The target is a GOLD domain-containing protein from Bacteroidota.

Target sequence: MVLNLILSFFLSFTNVTPTAVKPMACNSKAFTDLVIKKLPKGYTFLKAYPIDGRQGQRKLVRFSYIFSKNSTYTIRIKNSSPKNEGLIVKVLDSRKKVKVSSYARGRYYSGLNYKCSATGIYYITFQFDGKGDYCAGGVLAFKR

Starting minibinder: QEVRSDYNAEDYAKGKGPPIQSLEDAARILRQMAEMAPEFSEEEREALLRQFLRRLRAFLASQ

The predicted pose of the binder on its target:
Amino acid sequence: MVLNLILSFFLSFTNVTPTAVKPMACNSKAFTDLVIKKLPKGYTFLKAYPIDGRQGQRKLVRFSYIFSKNSTYTIRIKNSSPKNEGLIVKVLDSRKKVKVSSYARGRYYSGLNYKCSATGIYYITFQFDGKGDYCAGGVLAFKR
Amino acid sequence: QEVRSDYNAEDYAKGKGPPIQSLEDAARILRQMAEMAPEFSEEEREALLRQFLRRLRAFLASQ
């Protein structure tokens, strides 16, 4: 009883104000800029997704976008890992069915390509599986 | 390996993308918005609606 009170008092005295931890700065814009520079010829840039998954250890970040039939979309991604370890982007249809993933058969790819078969609203999800850095960037582009 | 200089930042801000190709596509998008609405924040709903209306207007102007 007394030991627990002393420990609780001691912990309160040590102050739980999170030490103003300087998290490693997440320069997600630097990743999106790198990916934009490496877009294949013929693709038109649509949107950059600077992703900071370190905030609250977010494992999934979701966006939406209207895709048009007969256009091919690409989403290119980068985190600090050389092979984009731990970062997965997916395209889901409006019913949340996965259409394509940048992770397959145990491998992380630099992105995904999706030829849209039906005009509509799609989800774009950036997922961190815990094996890599949570600071990332993604870029959406399309060609007809 | 530079991004081509012909991309336009204003096109990005305006929700640029390939146009809607038919009224059937417009109807599909509207149904999807209605079905998906409970999962969207108000900001997401407004952004999607803005993107949709811009593209619908472009389609109607091209008729």

All structures here are computed, and every effect on binding is a prediction from the modelled interface, not a measurement.

Step 1 makes the substitution E39A in the binder's second helix, and predicted binding is greatly reduced. In the starting design, which serves as the template, E39 forms salt bridges with target R62 and K96 and a hydrogen bond to target Y123. Alanine's methyl group can do neither, which may explain why the variant finds no reliable position on the target.

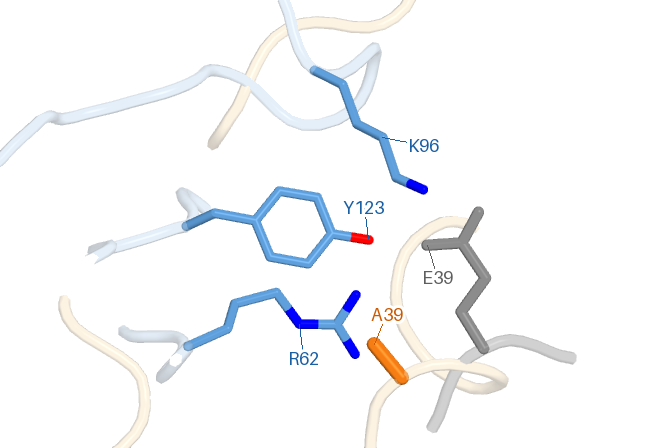
E39A is shown with target R62, K96 and Y123, with the old side chain in gray, the new one in orange and target residues in blue. Each close-up shows one of several predicted models, with close polar atoms joined by dashes; the text counts only contacts that most of the models share.

Step 2 pairs Q1R at the binder's N-terminus with D25M in helix 2, and the variant is predicted to bind far worse. Binder Q1 has no lasting contact, while D25 rests against target T119. The new complex is too uncertain to interpret, and the effects of the two substitutions cannot be separated.

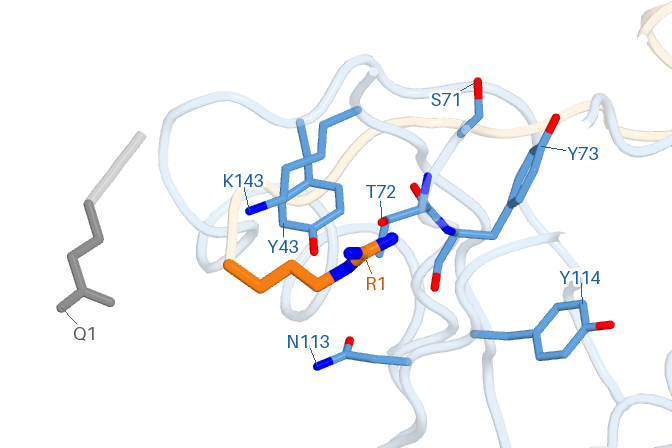
Q1R is overlaid on the template's pose, with target residues including S71, Y73 and K143.

Step 3 tries V3E in the binder's N-terminal loop, which is expected to help. Neither valine nor glutamate holds a contact with the target, and binder Y12 loses its packing against target K47, so the contacts do not explain the gain. V3E enters the template.

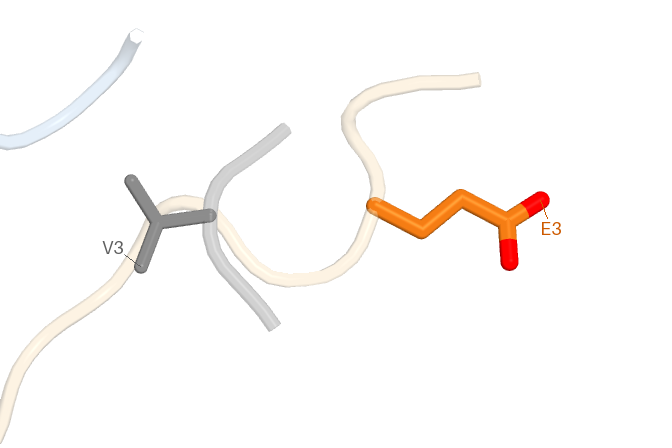
V3E is shown with no target residue near enough to draw.

In step 4, E39Y is predicted to weaken binding severely. Tyrosine offers bulk and a hydroxyl, but no negative charge for target R62 and K96, and the binder has no dependable placement. Taken with alanine, this suggests that simply filling the space cannot replace the carboxylate.

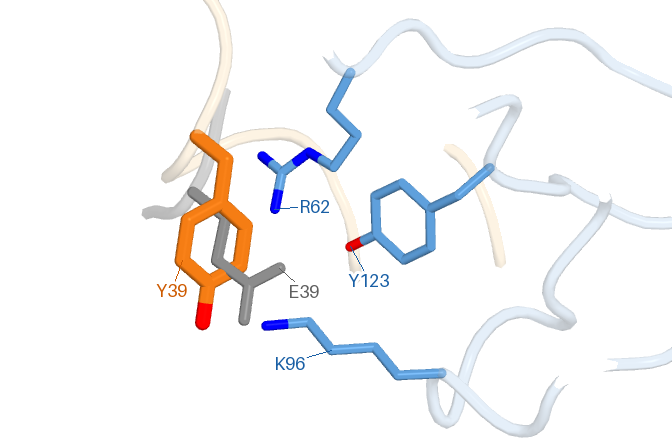
E39Y is overlaid on the template's pose beside target R62, K96 and Y123.

Step 5 introduces Q32T in helix 2, and predicted binding falls sharply. Binder Q32 lies against target S94, G120 and I121, hydrogen bonding to S94 and the backbone of I121. Threonine is also polar, but probably too short to reach these partners, and its branched side chain is less suited to a helix.

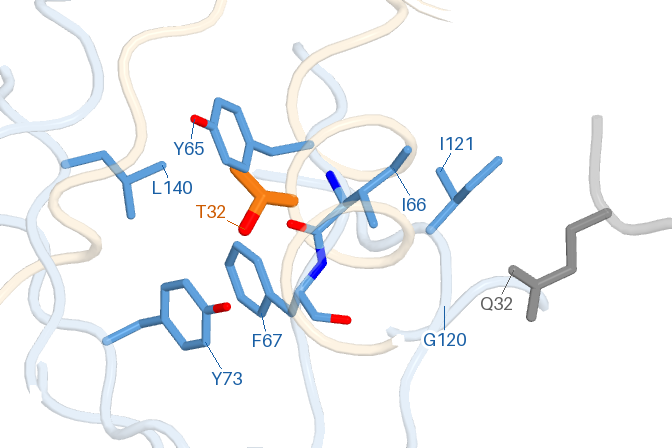
Q32T is overlaid on the template's pose, with target residues including I66, G120 and I121.

Step 6 combines Y12F in helix 1 with E39A, a pair predicted to be very harmful. In the template, binder Y12 leans on target T44 and F45. Phenylalanine keeps the ring, but the variant has no settled arrangement in which to judge it. Given step 1, losing the E39 carboxylate could be enough to account for the result.

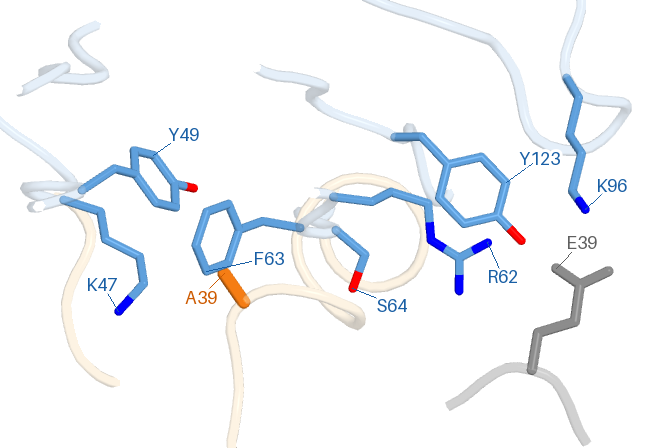
E39A is overlaid on the template's pose, with target residues including R62, S64, K96 and Y123.

Step 7 makes I29M in helix 2 and F40L in the following loop, and predicted binding is greatly reduced. Binder I29 sits against target I66 and I121, and binder F40 against target S64 and Y123. Both replacements remain hydrophobic, so shape is the likelier problem, though this step alone cannot say at which position.

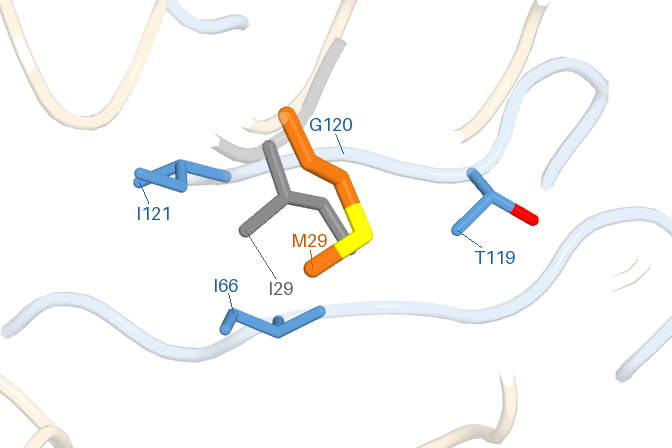
I29M is shown with target I66, T119, G120 and I121.

E39K, in step 8, is expected to hurt badly. It puts a positive charge where glutamate pairs with target R62 and K96, and no clear binding mode emerges. Repulsion may contribute, but what alanine, tyrosine and lysine share is the absence of the acid.

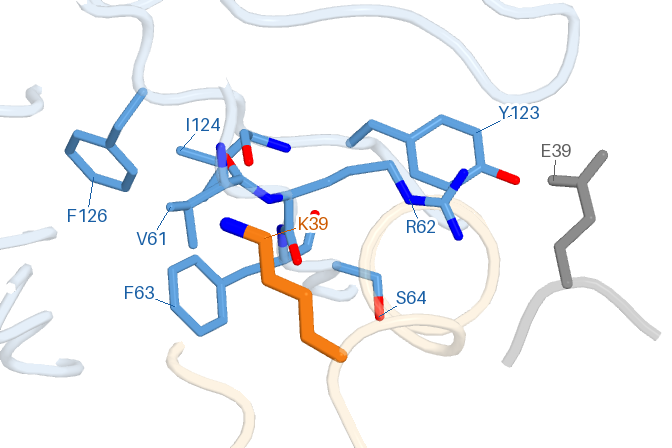
E39K is overlaid on the template's pose, with target residues including R62, S64 and Y123.

Step 9 tests D25Y, and the design is predicted to bind much worse. The small aspartate next to target T119 becomes a large aromatic residue whose contacts cannot be assigned with confidence. Together with the methionine in step 2, this hints that the site prefers a short or acidic side chain.

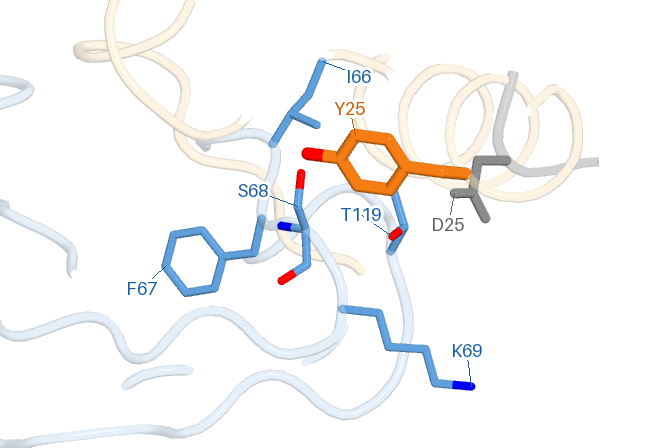
D25Y is overlaid on the template's pose, with target residues including S68, K69 and T119.

Step 10 places G17H in the loop after helix 1, with a large reduction in predicted binding. Binder G17 only grazes target L46, F142 and R144, so there is little direct contact to lose. Histidine may crowd that surface or disfavor a backbone turn that glycine allows, but the modelled complex is too uncertain to tell.

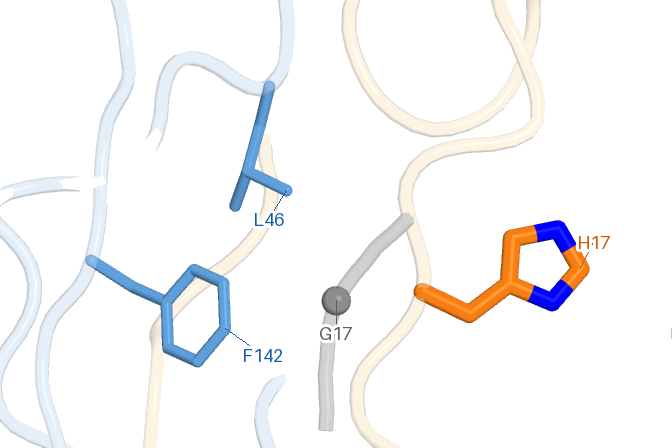
G17H is overlaid on the template's pose beside target L46 and F142.

Step 11 brings in Q32W, which is predicted to be strongly harmful. Tryptophan is probably too bulky and rigid to reproduce glutamine's hydrogen bonds to target S94 and the I121 backbone. With a smaller and a larger residue both faring poorly, glutamine's reach and amide appear to matter.

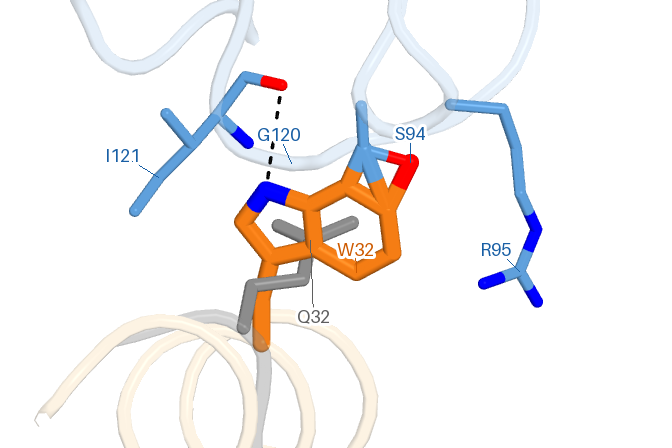
Q32W is shown with target S94, R95, G120 and I121.

With Y12I in step 12, predicted binding is essentially unchanged. Isoleucine gives up the tyrosine's packing against target T44 and F45, and the binder adopts a different pose. That contact seems dispensable, although the rearrangement complicates the comparison. The template keeps Y12.

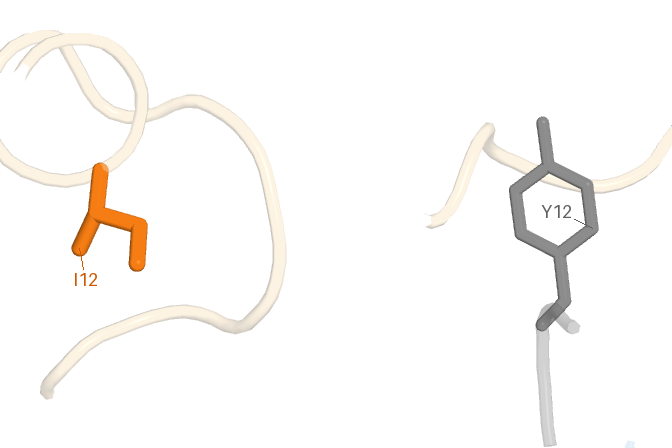
Y12I is shown with no target residue within drawing distance.

Step 13 takes F40L alone, and predicted binding is improved. Leucine stays against target Y123 but lets go of target S64. The binder shifts, and its E39 loses the salt bridge to target R62 and the hydrogen bond to Y123, so these particular bonds appear less essential than the glutamate itself. The smaller side chain may let the helices settle more comfortably, though the contacts show no clear gain. F40L joins V3E in the template, and the result points to I29M, alone or in combination, as the trouble in step 7.

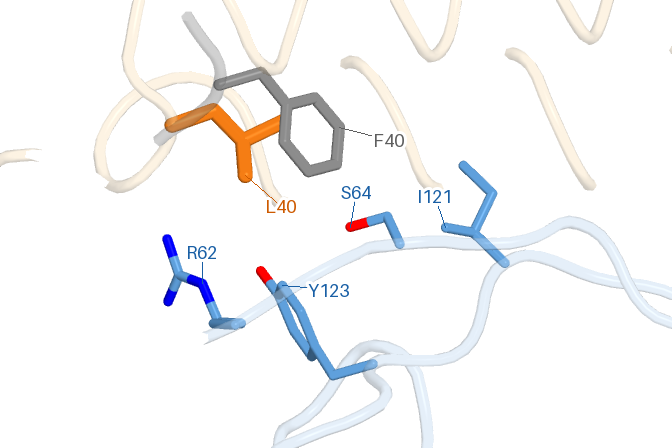
F40L is shown with target R62, S64, I121 and Y123.

Step 14 applies R28H and Q32F in helix 2, which together are predicted to weaken binding greatly. Binder R28 hydrogen bonds to the backbone of target T119, and binder Q32 to that of target I121. Histidine has less reach than arginine, and phenylalanine has no polar group, so both bonds are plausibly lost. Neither substitution is isolated here.

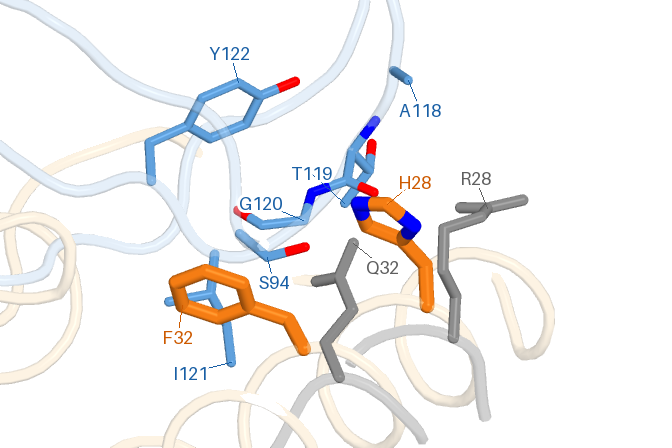
R28H and Q32F are overlaid on the template's pose, with target residues including S94, T119 and I121.

Step 15 makes Y7D and E10D in helix 1, and the variant is predicted to bind better. Neither position keeps a steady hold on the target in the template or the variant. The pose shifts, however, and binder R55 in helix 3 gains packing against target I66. The benefit may therefore be indirect, and it cannot be assigned to either aspartate. Both pass into the template.

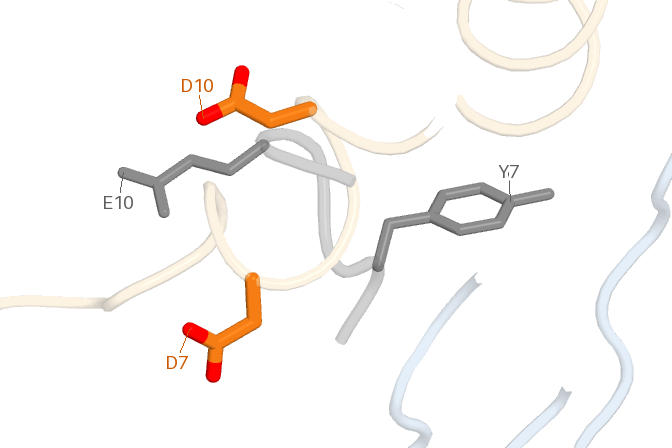
Y7D and E10D are shown with no target residue close enough to include.

Step 16 tries K14A in helix 1, which is predicted to be harmless but no help. Neither side chain engages the target. Elsewhere, binder E2 gains packing against target L60 and salt bridges with target R62 and K96, while binder Y12 leaves target Y65. The new salt bridges bring no net predicted benefit, and the template stays as it is.

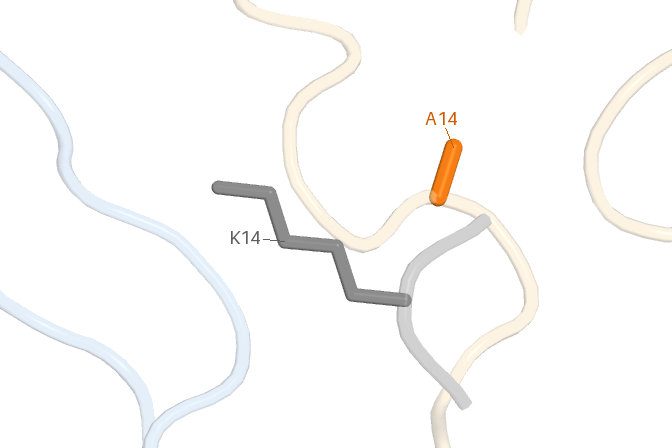
K14A is shown with no target residue in drawing range.

Step 17 couples K14A with K16P in the adjoining loop, leaving predicted binding about the same. Binder K16 only brushes target T44, F45, L46 and F142, and proline makes no stable contact. As the pose shifts, binder Y12 loses target Y65, and binder R28 loses its bond to the target T119 backbone, suggesting that this bond can be spared. Neither substitution is kept.

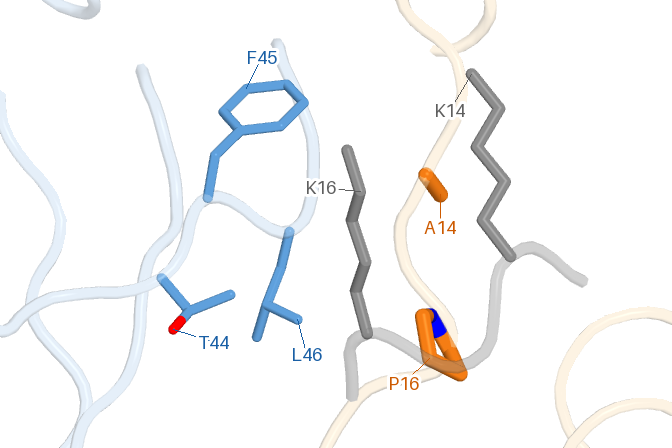
K14A and K16P are shown with target T44, F45 and L46.

In step 18, L49R in helix 3 is expected to make little difference. Neither leucine nor arginine is in sustained contact with the target, which probably explains why so large a chemical change is tolerated. The template retains L49.

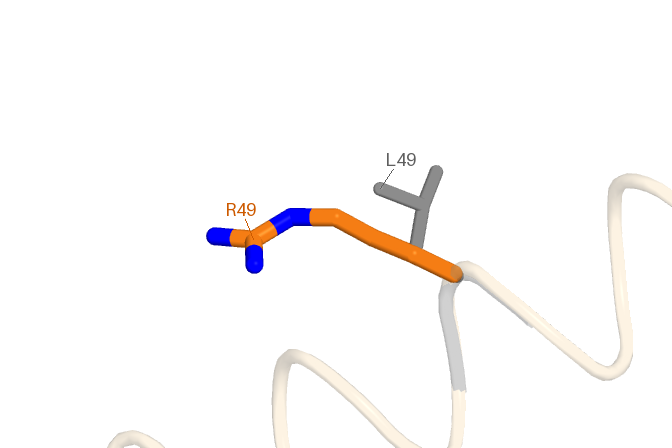
L49R is shown with no target residue near enough to appear.

Step 19 joins A13G to K14A in helix 1, and predicted binding is roughly unchanged. Neither original residue has a persistent contact, and the new glycine just skims target L46. Binder Y12 and P18 lose their packing against target Y65 and Y73, respectively, at no evident cost. The pair is not carried forward.

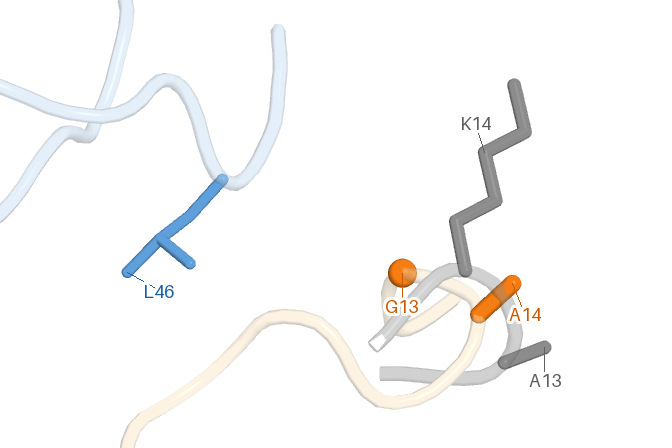
A13G and K14A are shown with target L46.

The best design overall is the template from step 15, carrying V3E, Y7D, E10D and F40L. It is predicted to bind far better than the starting design, and its interface is modelled with confidence.

Final sequence: QEERSDDNADDYAKGKGPPIQSLEDAARILRQMAEMAPELSEEEREALLRQFLRRLRAFLASQ

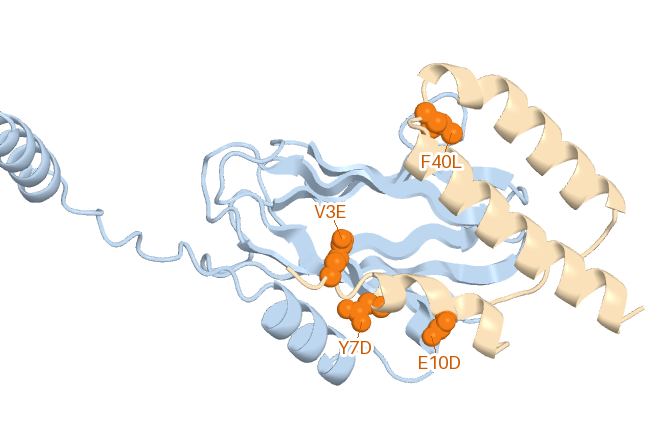
The final complex is shown with the target in pale blue, the binder in pale orange, and V3E, Y7D, E10D and F40L as orange spheres.

The predictions favor a binder that covers the target's strand residues I66, I121 and Y123 with hydrophobic side chains. Binder I29, M33 and M36 in helix 2, L40 in the loop, and L48 and F52 in helix 3 provide that cover. Shape appears to count, since leucine is preferred to phenylalanine at 40, and isoleucine looks safer than methionine at 29. The other four positions are untested.

Around this patch, the predictions favor polar side chains of the appropriate length and charge. The clearest cases are binder Q32, which reaches the backbone of target I121, and binder E39, which pairs with target K96 in the final design. Aspartate is favored at binder position 25, beside target T119, and glycine at 17. Several other contacts rest on the modelled structure alone: binder E44 pairs with target R62, binder Q51 and R55 hydrogen bond to the backbone of target I66, and binder P18 nestles against target S68, S71, Y73 and F142.

The changes to avoid are removing the acid at binder position 39, replacing Q32, and adding bulk at 17 or 25. Positions 12, 13, 14, 16 and 49 tolerate the substitutions tried without predicted gain. Acidic residues toward the binder's N-terminus, E3 and the D7 and D10 pair, are expected to help, although no direct contact explains why.